Side-chain recognition between a minibinder and a plant thioredoxin

The target was a mitochondrial-like thioredoxin O1 from the Pentapetalae, a group of flowering plants. The sequence used may represent one domain of the protein.

Target sequence: MTDCFTELPTTGSAENVALWSWLITGPSNIVSIESEEQFNTSLRKVQDESLPAIFYFTAVWCGPCRLLSPVIGQLSEKYPHVTTYKVDIDKEGLGNALSKLNIHSVPTLHFFQNGKKTSEVIGADVQRLKDTMEELYK

The binder was an 86-residue minibinder that faced it mainly with β-strands.

Starting sequence: MRINIVFENDEGAMVWVEEDGVHVLLFMNFNEGVAFAPVDRSVSRERVYRIARRALRRLGYRVLGMYEVPGDDEYLKAYRVNIRRQ

The site on the target was largely helical. Leu67, Val71, Leu75 and Val126 formed a hydrophobic surface bordered by the polar Arg66, Gln74, Asp125, Gln127 and Lys130, while Leu19, Trp20, Trp22 and Leu23 made a second nonpolar patch.

All structures and binding effects described here were computed, and none was measured. Each mutant was compared with its parent, the best design up to that point, and every substitution was in the binder.

1. Engineered into the starting design, Met14 to Phe loosened predicted binding. On the second strand, methionine had lain against the target's Pro70, Val71 and Gln74, whereas the mutant could not be placed reliably. A rigid ring probably could not follow a surface that suited a flexible chain.

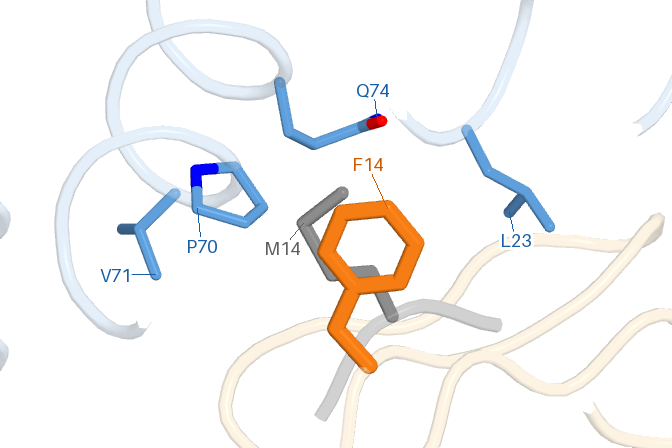
Met14 to Phe beside target Pro70, Val71 and Gln74, with the old side chain in gray, the new in orange and target residues in blue. Dashes in these pictures mark polar contacts in a single prediction; the text follows the consensus of the predictions, so the two can differ.

2. Checked in silico, Asn29 to Asp looked like an even trade, and the parent was kept. This third-strand position lost its contact with target Trp22, while the binder shifted and its Trp16 reached target Leu68. The loss and gain may have offset each other.

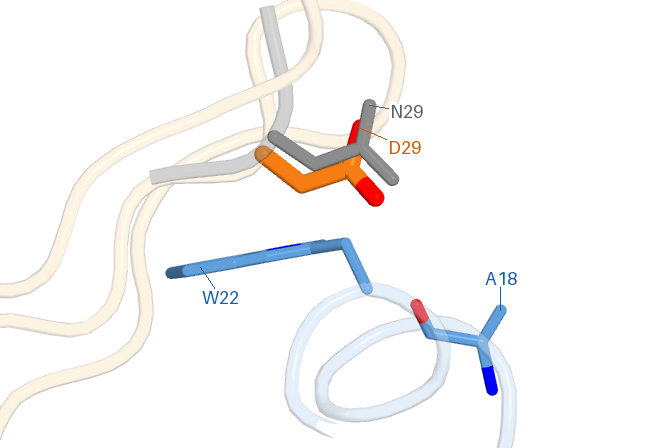
Asn29 to Asp, with target Ala18 and Trp22.

3. The main point about Gly12 to Lys with Val69 to Glu was that the pair strengthened the predicted interaction. Glycine, on the second strand, had only grazed target Trp22 and Leu23; lysine rested against Trp22, an aromatic partner well suited to its long, cationic side chain. In a loop, Glu69 brushed target Asn16 and Trp20, where valine had made no lasting contact. Neither substitution was tested alone, and both passed into the new parent.

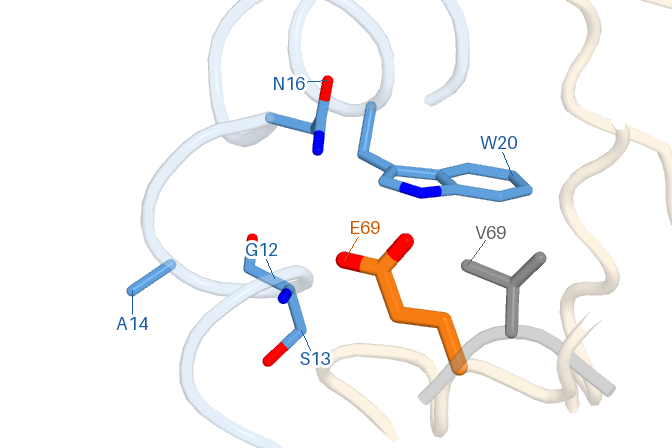
Val69 to Glu, with target Asn16 and Trp20.

4. With Trp16 to Thr, predicted affinity worsened sharply. From the second strand, the indole had spanned target Leu67, Val71, Ala124 and Val126, and without it no dependable binding arrangement emerged. Threonine was presumably too small and polar to cover this hydrophobic centre.

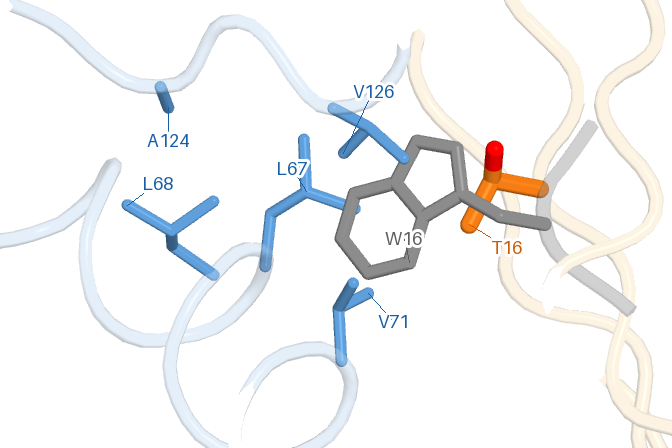
Trp16 to Thr, with target Leu67, Val71, Ala124 and Val126.

5. In a word, the prediction for Glu69 to His with Asp73 to Trp was worse. Both loop positions found partners: His69 lay against target Trp20 and hydrogen-bonded to it, and Trp73 met target Ile24. However, the salt bridge from Asp73 to target Arg66 disappeared, and the shifted binder brought its own Arg41 near that arginine. The electrostatic cost seems to have outweighed the added packing.

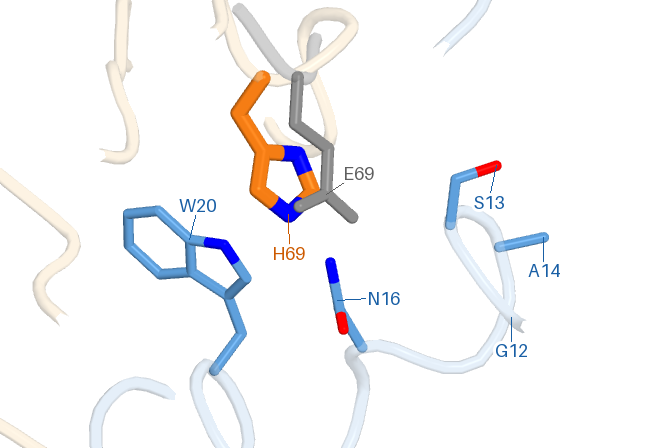
Glu69 to His, with target Asn16 and Trp20.

6. What Val6 to Leu did to modelled binding was weaken it. Valine, on the first strand, had fitted against target Val71 and Leu75, with a backbone hydrogen bond to target Lys78. Leucine kept only Val71 of these and reached target Val126 as the binder moved. Side-chain size and branching apparently mattered here, since both residues are hydrophobic.

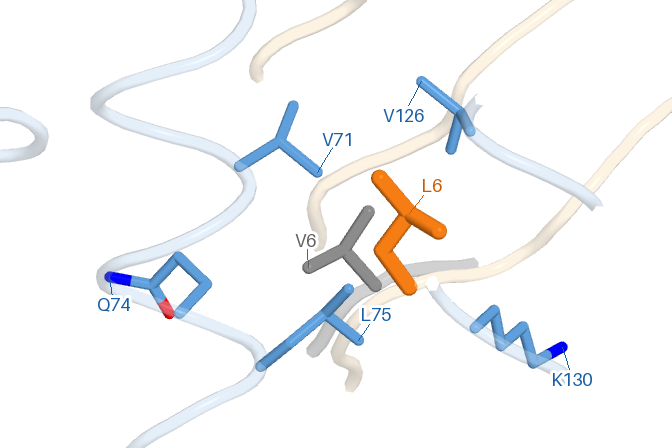
Val6 to Leu, with target Val71, Leu75 and Val126.

7. Built into the parent, Asn4 to Asp and Arg45 to Tyr loosened computed binding. Asn4, on the first strand, had touched target Val126 and hydrogen-bonded to target Gln127. Aspartate exchanged these contacts for a salt bridge to target Lys130, and the binder shifted. The helical Arg45 had skimmed target Phe5 and Glu7, while tyrosine found no steady partner. Either change could have been responsible.

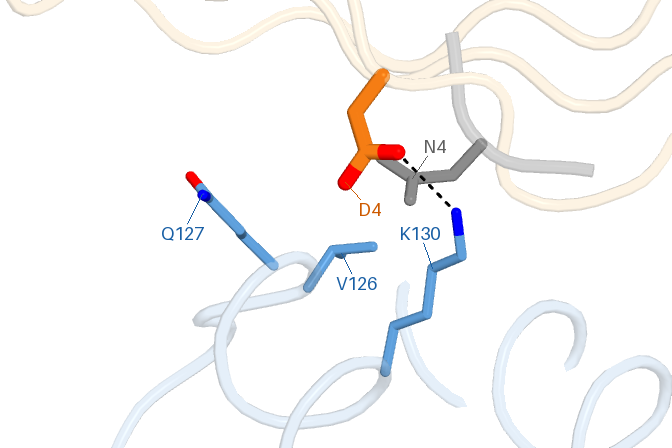
Asn4 to Asp, with target Val126, Gln127 and Lys130.

8. Examined in silico, Phe27 to Leu looked like an upgrade and was carried forward. In the parent, this third-strand phenylalanine had engaged only target Leu23; leucine reached the target's Trp20 and Trp22 as well. Binder Arg80 also gained target Leu19, although binder Leu25 left target Val71. The smaller aliphatic side chain probably nested more easily among the bulky rings.

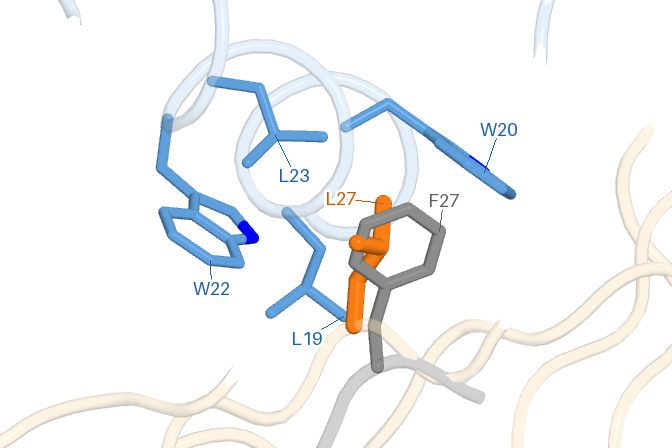
Phe27 to Leu, with target Leu19, Trp20, Trp22 and Leu23.

9. The thing to know about Glu68 to Ile was that it weakened the modelled interaction. This fifth-strand glutamate had scarcely reached target Gly12, and isoleucine made no stable contact, so local contacts did not explain the result. The effect may have been indirect: the binder moved, parting its Trp16 from target Ala124 and its Leu76 from target Leu67.

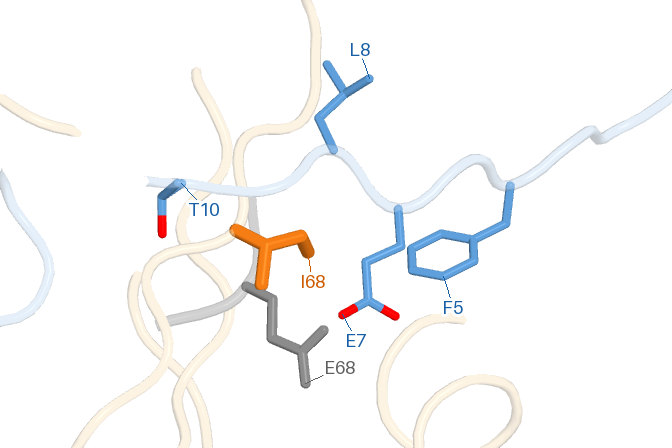
Glu68 to Ile, with the old binder laid onto the new pose near target Phe5, Glu7, Leu8 and Thr10.

10. After Asn4 to Asp and Asn9 to Asp, expected affinity fell. Asn4 had hydrogen-bonded to both Gln127 and Lys130 of the target; aspartate formed a salt bridge with the lysine but merely leaned on the glutamine. Position 9 had no steady contact in either form. Binder Trp16 lost target Ala124, and neither the new bridge nor the separation of binder Glu18 from the like-charged target Asp125 appeared to compensate.

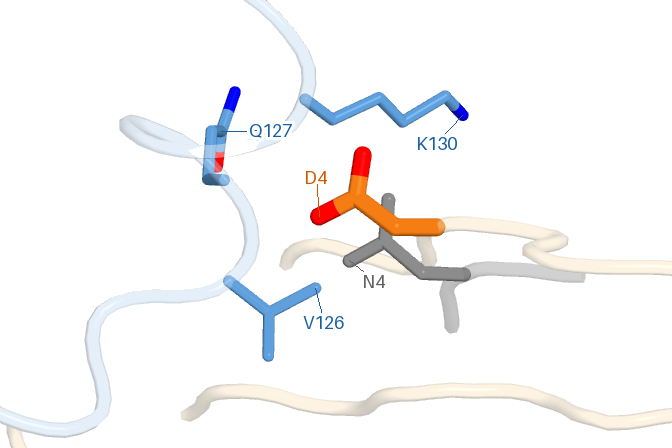
Asn4 to Asp, beside target Val126, Gln127 and Lys130.

11. Put briefly, the prediction for Asn4 to Asp with Leu26 to Arg was far worse. No trustworthy complex was obtained. Leu26 had made no sustained target contact, so a charge at this third-strand position may have disturbed the binder's own fold. The milder losses in the earlier Asp4 mutants were consistent with that reading but did not prove it.

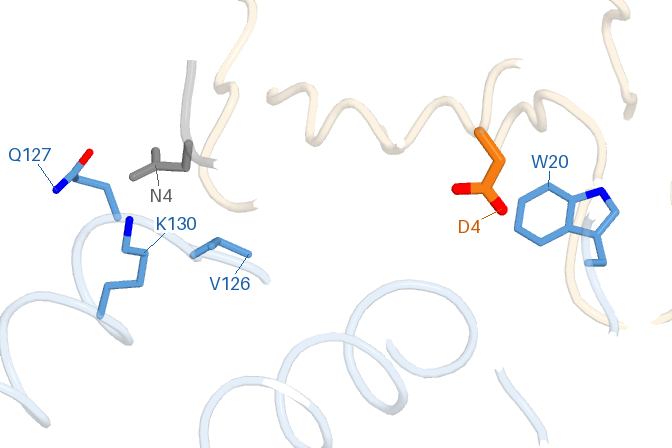
Asn4 to Asp, with the mutant laid onto the parent's pose near target Val126, Gln127 and Lys130.

12. The effect of His23 to Leu with Asn29 to Met was to weaken predicted binding. Both third-strand positions kept their contacts, the first grazing target Ala124 and the second resting on target Leu19. The cost may have come from a shift of the binder, which put its Arg41 near target Arg66 and drew its Ala37 off target Trp20.

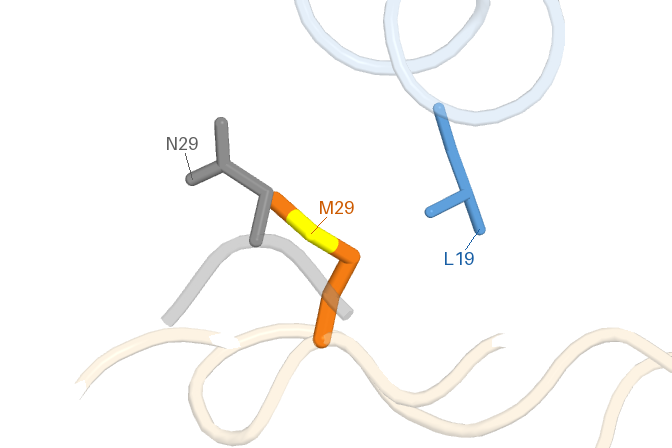
Asn29 to Met, with target Leu19.

13. Introduced together, Asn4 to His and Phe7 to Asp greatly loosened modelled binding. His4 kept the hydrogen bond to target Gln127 but lost target Lys130. Phe7 had lain against target Gln74; aspartate hydrogen-bonded to it and reached target Lys78. These polar contacts probably could not repay the loss of the ring and the wider rearrangement, in which binder Trp16 and Ala37 left target Ala124 and Trp20, respectively, and binder Arg41 approached target Arg66.

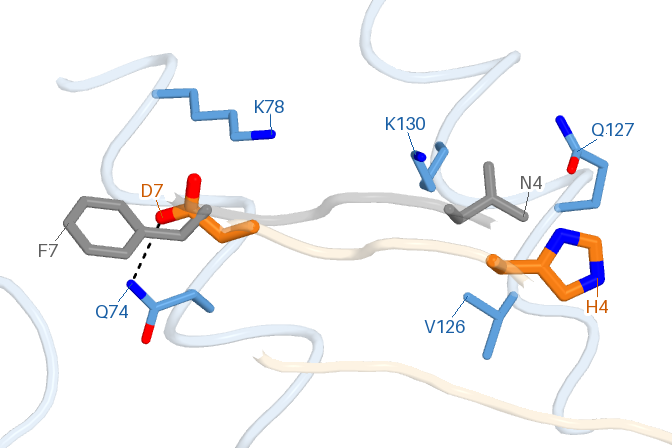
Phe7 to Asp and Asn4 to His, with target Gln74, Lys78, Gln127 and Lys130.

14. In silico, Met28 to Glu with Val34 to Asp looked like a severe downgrade. The original residues, on the third and fourth strands, had only brushed target Trp22 and Leu19, yet the mutant found no convincing placement. Two carboxylates may have been costly beside this nonpolar patch, or may have destabilized the binder's sheet.

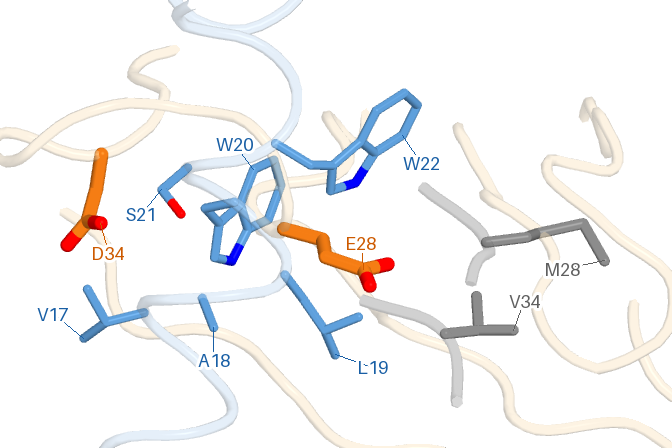
Val34 to Asp and Met28 to Glu, with the mutant laid onto the parent's pose near target Leu19, Trp20 and Trp22.

15. The essential point about Trp16 to Lys with Glu69 to Asp was that the pair greatly weakened the predicted interaction. Trp16 had covered target Leu67, Val71, Ala124 and Val126, and Glu69 had hydrogen-bonded to target Asn16. The mutant's binding geometry was uncertain. Since threonine at position 16 had done similar damage alone, loss of the indole was the likelier cause.

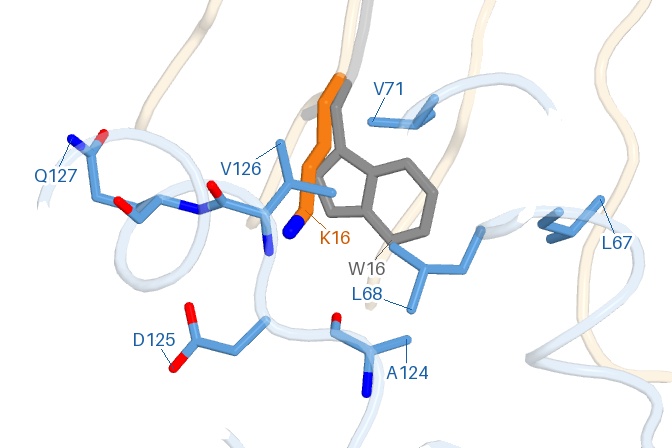
Trp16 to Lys, with the mutant laid onto the parent's pose near target Leu67, Val71, Ala124 and Val126.

16. With Phe36 to Gln and Arg57 to Glu, computed affinity improved, and both were retained. On the fourth strand, phenylalanine had hardly met target Trp20, whereas glutamine lay against it and target Leu19. Helical position 57 had no steady contact before or after. As the binder resettled, its Arg2 formed a salt bridge with target Asp125 and its Glu18 moved away from that acid. Binder His23 and Pro38 gained target Pro64 and Trp20, respectively, while binder Leu25 left target Leu67 and binder Asn4 lost its hydrogen bond to target Gln127. Better packing and charge pairing plausibly both contributed, but neither substitution could be credited alone.

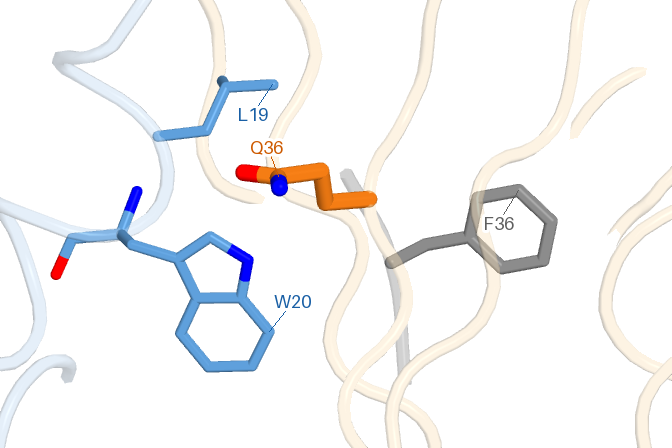
Phe36 to Gln, with target Leu19 and Trp20.

This last mutant was the best design overall and was predicted to bind far better than the start. It carried Gly12 to Lys, Phe27 to Leu, Phe36 to Gln, Arg57 to Glu and Val69 to Glu.

Final sequence: MRINIVFENDEKAMVWVEEDGVHVLLLMNFNEGVAQAPVDRSVSRERVYRIARRALERLGYRVLGMYEEPGDDEYLKAYRVNIRRQ

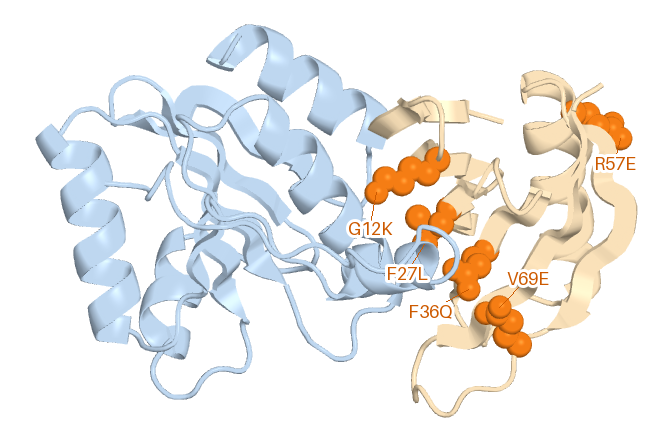
The final complex, with the target in pale blue, the binder in pale orange and side chains that differ from the start as orange spheres.

Against this target, the predictions favored closely fitted hydrophobic side chains around its Val71: a broad tryptophan at binder position 16, a flexible methionine at 14 and a compact valine at 6. At the target's Trp20 and Trp22 patch, they preferred leucine to phenylalanine at binder position 27, and supported binder Lys12 and Gln36, each within a pair of substitutions. At the rim, also on the evidence of pairs, they favored keeping the binder's neutral Asn4 near target Lys130, its aromatic Phe7 on target Gln74 and its acidic Asp73 opposite target Arg66. They disfavored small polar or charged replacements for binder Trp16, extra bulk at positions 6 and 14, and shifts that brought positive charge toward target Arg66. Mutants that put charges in place of the binder's hydrophobic strand residues were predicted to fare especially poorly, even where those residues had little contact with the target.